# Side chains for a minibinder against a sugar phosphate isomerase

How does a small helical protein grip a surface where greasy side chains lie among charges and hydroxyl groups? Covering hydrocarbon is favorable, but any polar group stripped of water needs a new partner. This site on our target, a sugar phosphate isomerase, poses that problem across helices and loops.

The target sequence is: MKGITFPAWHRKHYVTLAELLVRLGSFGLDLTWRVEFDEIVDPRCVEMERRSADAGMDTLTLLSLTTPFLQLIDAEARGFAEDKLVLVLTEFDSSSWDVRAADERVLSELRHHYPGTKDL

Our 68-residue starting binder is: SKEEEKEMRKLSEKFLPLLLQLFEAEPEEVDELLKQAYDFIDEFNRKFPGEMPDFDPFLKRRGEEKRQ

Predicted complex (target, then binder):
Amino acid sequence: MKGITFPAWHRKHYVTLAELLVRLGSFGLDLTWRVEFDEIVDPRCVEMERRSADAGMDTLTLLSLTTPFLQLIDAEARGFAEDKLVLVLTEFDSSSWDVRAADERVLSELRHHYPGTKDL
Amino acid sequence: SKEEEKEMRKLSEKFLPLLLQLFEAEPEEVDELLKQAYDFIDEFNRKFPGEMPDFDPFLKRRGEEKRQ
């Protein structure tokens, strides 16, 4: 899958997983999500890992567990269309996001919103 | 049913922009956006009981932060 990378901070604003999910809009809405965290920073991460080990989460469920704010330290969210991996959001040390997507329109949408975006 | 799944998806699509607006809202916008969010959740729960995750903690906090 093609990918992009961009800083997680823009001025004083941290780009959360919830913000990315909302900006994905329709491209992300029908996916089933599985999330892994290298560091558990919040009790909600435990619930997200539990669901990820089971059937995963639909997008609205993942949004409800990540709003209003959740700063990550090394985490990965994998989005599946049925059983096919189509979208990967990887957060590195509260510093950067990598996004890999089967549909390049996802990358174009995110590139539009985030300065400093580079191709992977 | 496939018809129910399509309608649920259509409602969910309308909810996402509302959440984004609440993330970015100015204080004077918050009360109207909260009303729209609760109205949307009520409609969703009426049509698809048990399918909407709990956004109440987020919405209540957003309203309290904007009024302070």

All structures and binding effects here are computed, and none has been tested at the bench. We compare each mutant with the working design, the best so far. Residues belong to the binder unless I assign them to the target.

## Valine in place of Leu19, methionine in place of Phe55

Leu19 sits in helix 1 and Phe55 in helix 3, with unknown partners because the starting design has no reliable placement. Introducing Val19 and Met55 is predicted to lower binding. Placement stays uncertain, so contacts offer no explanation.

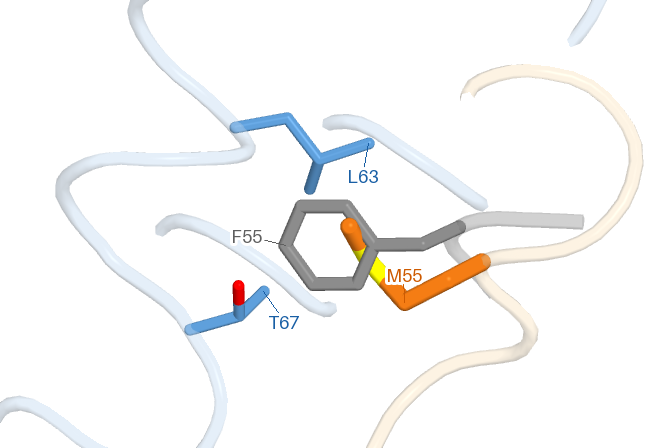
Methionine in place of Phe55 near target Leu63 and Thr67, with the old side chain gray, the new orange and the target blue. Dashes in these pictures mark polar contacts in a single prediction; the text counts only contacts that most of the models share.

## Histidine in place of Glu13

Glu13, in helix 1, also has no known partner. Predicted affinity following this loss of negative charge is maintained. The binding geometry remains unresolved, and we keep glutamate.

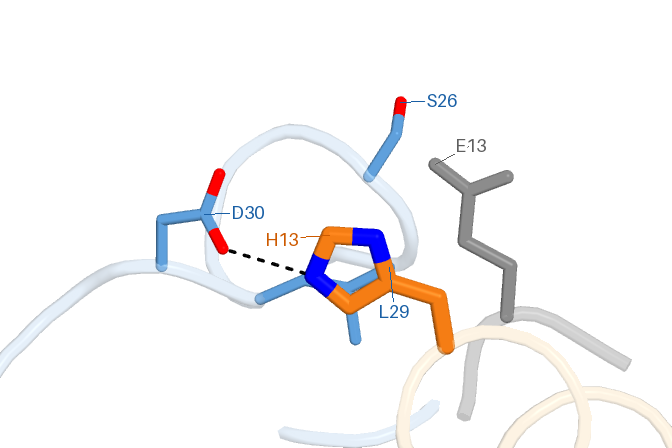
Histidine in place of Glu13, near target Ser26, Leu29 and Asp30.

## Glutamate in place of Arg61

Arg61, in helix 3, has no assignable contacts. With this charge reversal, modeled binding improves. The binder now settles into a defined position, with Glu61 against target Pro68, though that contact hardly explains a charge preference. We carry Glu61 forward.

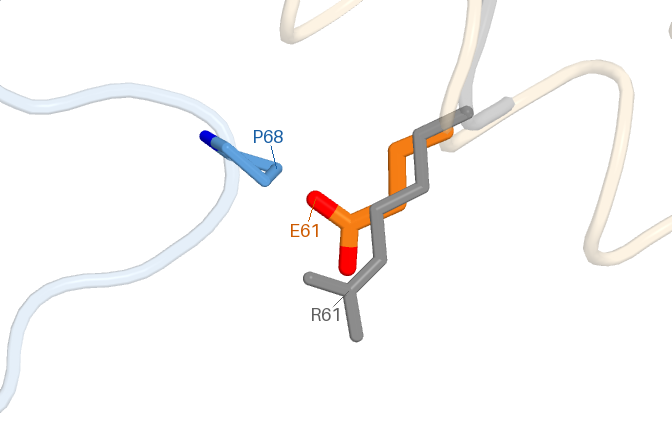
Glutamate in place of Arg61, near target Pro68.

## Serine in place of Leu19, arginine in place of Glu61

Leu19 grazes target Val22 and Leu63, while Glu61 meets target Pro68. Introducing Ser19 and Arg61 is expected to lower binding sharply. The defined placement disappears. Restoring arginine probably hurts, and a hydroxyl beside hydrocarbon may add to the cost.

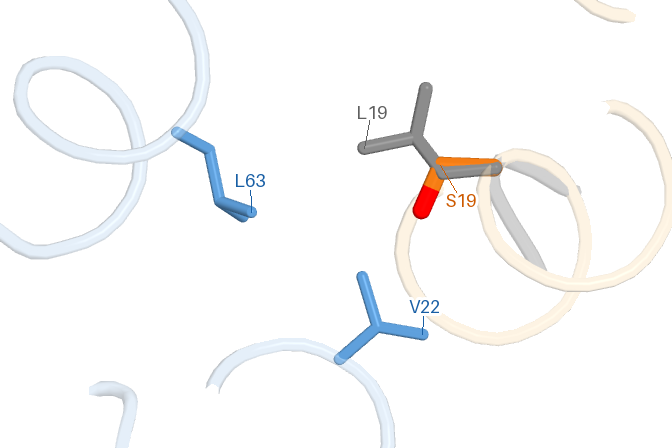
Serine in place of Leu19, near target Val22 and Leu63.

## Tryptophan in place of Phe23

Phe23, in helix 1, rests against target Ala18, Val22 and Thr67. Computed affinity following this replacement decreases. The mutant docks unreliably, perhaps because the larger indole ring does not fit.

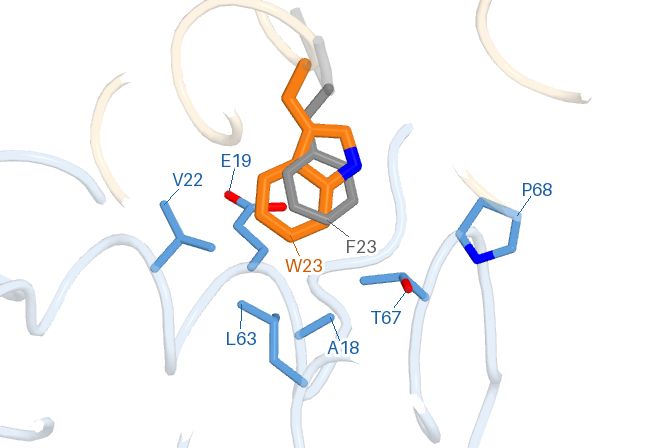
Tryptophan in place of Phe23, near target Ala18, Val22 and Thr67.

## Leucine in place of Arg62

Arg62, in helix 3, makes no lasting target contact. With leucine here, predicted binding improves greatly. Leu62 lies against target Pro68 and Phe69, whose rings plausibly welcome a nonpolar neighbor. Leu19 also settles onto target Val22 and Leu63, and Phe23 trades target Thr67 for target Glu19. Leu62 joins the working design.

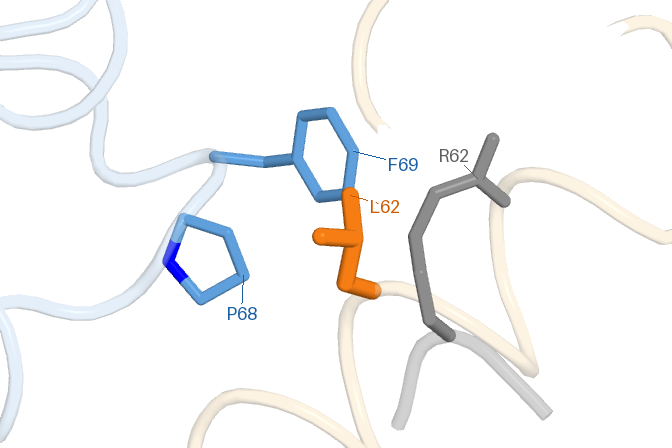
Leucine in place of Arg62, near target Pro68 and Phe69.

## Aspartate in place of Glu13, glutamate in place of Leu16

Both original residues touch target Leu29, and Leu16 also covers target Gly25. Introducing Asp13 and Glu16 is predicted to lower binding steeply. No dependable complex forms. Burying charge at position 16 is a likely cost, although the shorter aspartate may contribute.

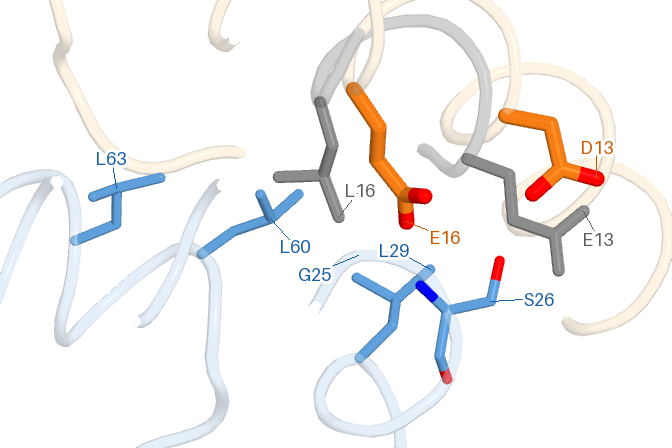
Aspartate in place of Glu13 and glutamate in place of Leu16, near target Gly25, Ser26 and Leu29.

## Valine in place of both Leu19 and Phe40

Leu19 contacts target Val22 and Leu63, while Phe40, in helix 2, has no consistent target partner. Modeled affinity following these replacements increases. Val19 retains target Val22, Phe15 and Leu16 gain target Leu60, and Arg9 loses its packing against target Asp30. Smaller side chains may let helix 1 reseat, but neither earns separate credit. We keep both.

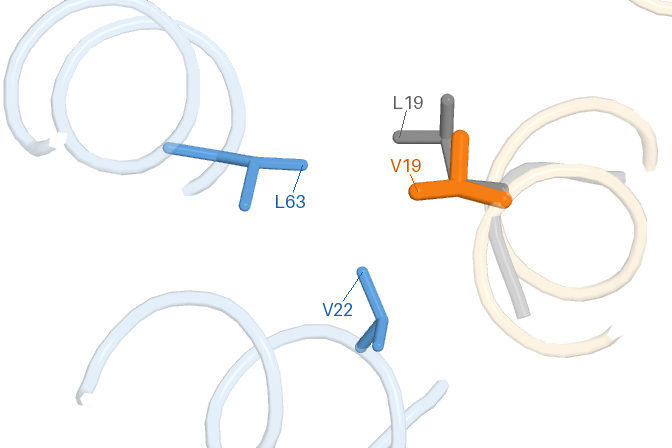
Valine in place of Leu19, near target Val22 and Leu63.

## Arginine in place of Ser12, valine in place of Phe15

Along helix 1, Ser12 touches target Leu29 and Phe15 touches target Leu60. As for this pair, predicted binding suffers. Arg12 reaches target Leu60 and contacts appear elsewhere, but Val15 disengages. Losing the ring may outweigh those gains.

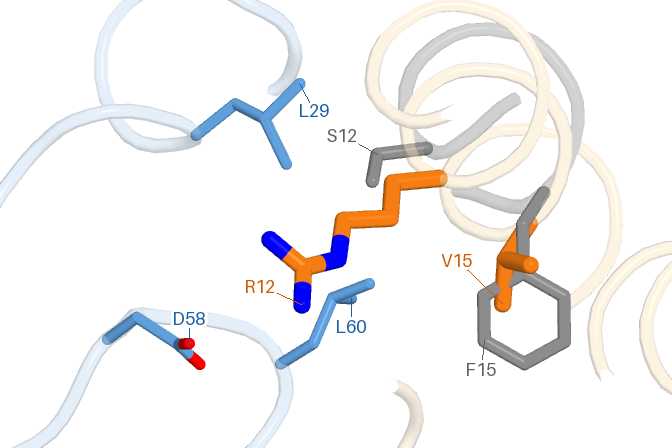
Arginine in place of Ser12 and valine in place of Phe15, near target Leu29, Asp58 and Leu60.

## Asparagine in place of Arg9, isoleucine in place of Phe55

Arg9 forms a salt bridge with target Asp30, hydrogen-bonds to the backbone of target Ser26 and leans on target Leu29. Phe55 covers target Leu60, Leu63 and Ser64. Introducing Asn9 and Ile55 is expected to lower binding greatly. Placement becomes uncertain, plausibly because asparagine lacks arginine's reach and charge, while isoleucine lacks a flat face.

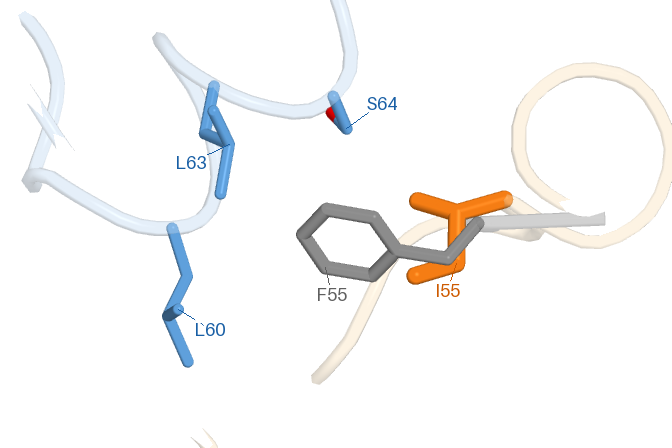
Isoleucine in place of Phe55, near target Leu60, Leu63 and Ser64.

## Serine in place of Phe23, leucine in place of Glu65

Phe23 now spans target Ala18, Glu19, Val22 and Pro68, and Glu65, in helix 3, meets target Phe69. Computed affinity following these replacements decreases sharply. Neither new residue holds a contact, and packing on target Leu60 and Ala18 thins elsewhere. Serine probably leaves the ring's space unfilled, though Leu65 may share responsibility.

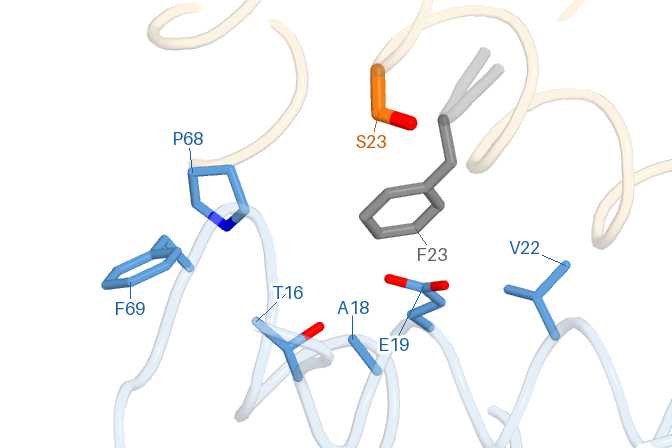
Serine in place of Phe23, near target Ala18, Glu19, Val22 and Pro68.

## Asparagine in place of Glu26, tyrosine in place of Phe55

Glu26, in a loop, has no regular target partner, while Phe55 lies over target Leu60, Leu63 and Ser64. With this pair, modeled binding is essentially unaffected. Asn26 stays unengaged. Tyr55 preserves the ring's contacts and hydrogen-bonds to the backbone of target Leu60, which Leu16 releases. The new bond may merely repay the hydroxyl's lost water. We adopt neither.

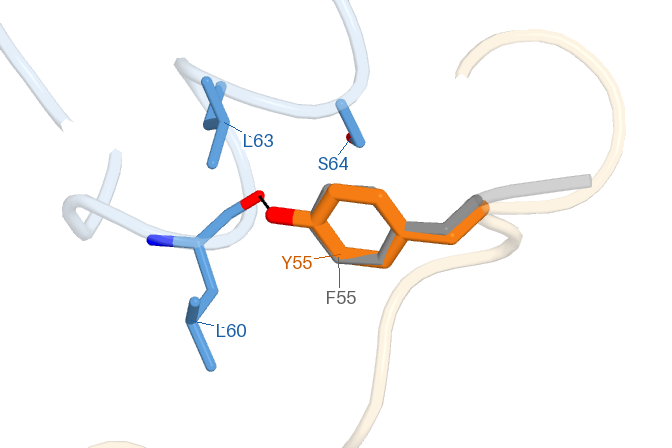
Tyrosine in place of Phe55, near target Leu60, Leu63 and Ser64.

## Leucine in place of Ser12, isoleucine in place of Phe23

Ser12 meets target Leu29, and Phe23 bridges target Ala18, Glu19, Val22 and Pro68. Introducing Leu12 and Ile23 is predicted to lower binding. Leu12 adds target Leu60 as Phe15 and Leu16 lose it, and Ile23 keeps only target Glu19. Hydrophobicity apparently cannot substitute for shape.

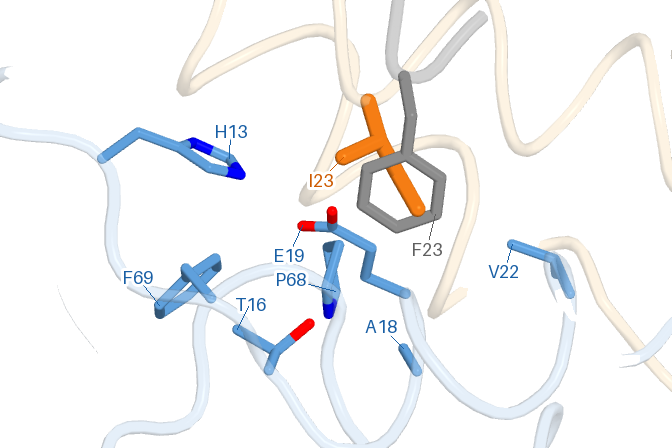
Isoleucine in place of Phe23, near target Ala18, Glu19, Val22 and Pro68.

## Valine in place of Phe23, glutamine in place of Glu65

Phe23 occupies that same patch, and Glu65 adjoins target Phe69. Predicted affinity following these replacements decreases steeply. Val23 only brushes target Pro68, and Gln65 finds no stable partner. Phe15 and Leu16 leave target Leu60, and Glu24 loses its salt bridge to target Arg23, suggesting that much of helix 1 loosens.

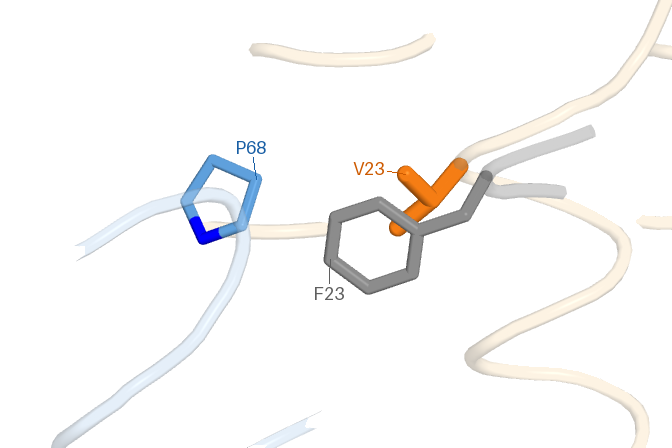
Valine in place of Phe23, near target Pro68.

## Aspartate in place of Glu13, lysine in place of Glu24

Glu13 hydrogen-bonds to target Ser26 and touches target Leu29, while Glu24 pairs with target Arg23. As for these replacements, computed binding suffers badly. The binder has no trustworthy placement. Lysine probably repels the arginine, and aspartate may fall short of the serine.

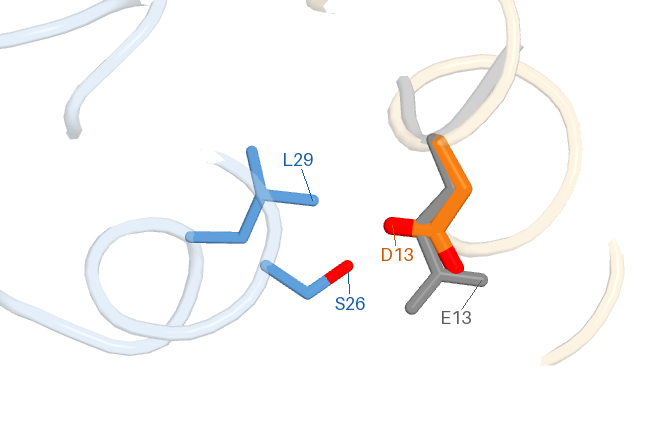
Aspartate in place of Glu13, near target Ser26 and Leu29.

## Leucine in place of Phe55, serine in place of Phe58

In helix 3, Phe55 covers target Leu60, Leu63 and Ser64, and Phe58 covers target Ala18, Leu63, Thr67 and Pro68. Introducing Leu55 and Ser58 is expected to lower binding. Leu55 retains only target Ser64. Ser58 touches target Thr67 and hydrogen-bonds to the target backbone at Ser64 and Thr67, seemingly too little compensation for the lost rings.

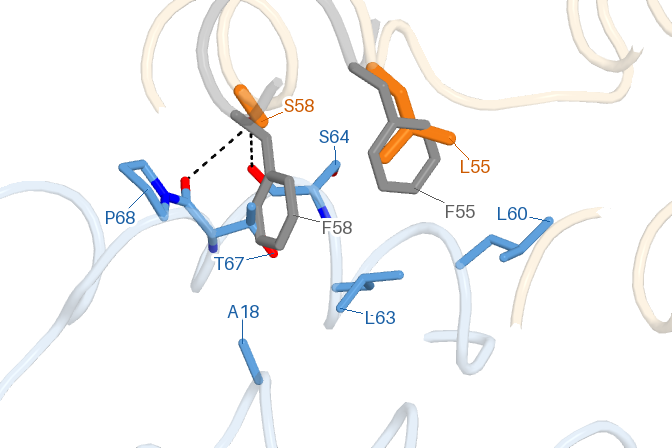
Leucine in place of Phe55 and serine in place of Phe58, near target Leu63, Ser64 and Thr67.

## Isoleucine in place of Phe55, arginine in place of Glu65

Again Phe55 rests on target Leu60, Leu63 and Ser64, and Glu65 on target Phe69. Modeled affinity following these replacements decreases greatly, and docking becomes unreliable. Both Ile55 mutants fare alike, suggesting a poor fit, though neither isolates it.

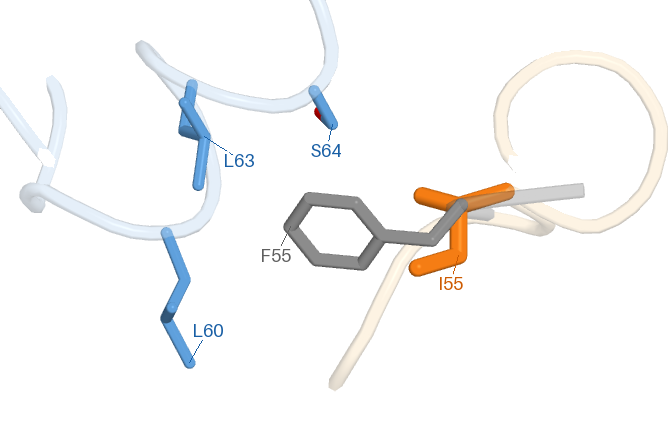
Isoleucine in place of Phe55, beside target Leu60, Leu63 and Ser64.

## Lysine in place of Ser12

Ser12 sits against target Leu29. With lysine here, predicted binding is about the same. Lys12 touches target Leu29 and Leu60, and Phe23 gains target Phe69. The position seems to tolerate length without rewarding it, so serine stays.

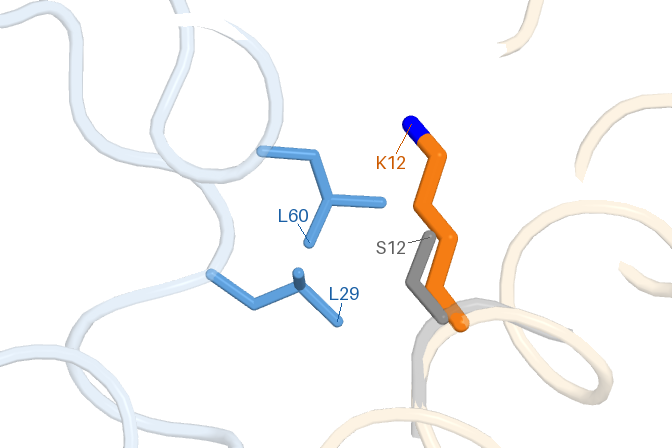
Lysine in place of Ser12, near target Leu29 and Leu60.

## What the target wants

The best design overall carries Val19, Val40, Glu61 and Leu62, and is predicted to bind far better than the start, through a well-defined interface.

Its sequence is: SKEEEKEMRKLSEKFLPLVLQLFEAEPEEVDELLKQAYDVIDEFNRKFPGEMPDFDPFLKELGEEKRQ

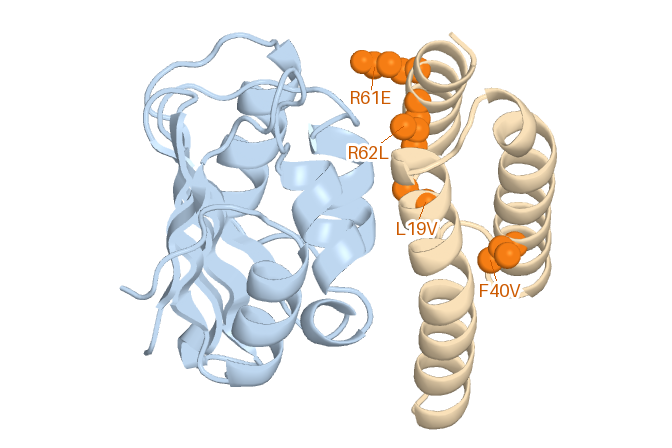
The whole final complex, target pale blue and binder pale orange, with side chains that differ from the start as orange spheres.

The predictions favor an aromatic center: phenylalanine at 23 and 58, and phenylalanine or tyrosine at 55. Around it they favor nonpolar Phe15, Leu16, Val19 and Leu20 along target Val22, Leu29 and Leu60, with Val19 accompanied by Val40. Leu62 and Glu61, against target Pro68 and Phe69, have the cleanest evidence, since each is introduced alone.

At the rim, the models favor keeping Arg9 opposite target Asp30, Glu13 by target Ser26, Glu24 opposite target Arg23 and Glu65 by target Phe69. They argue, mostly through paired replacements, against resizing Phe23, removing the other interface rings, putting polar groups at 16 or 19, and shortening or reversing the rim's charged side chains.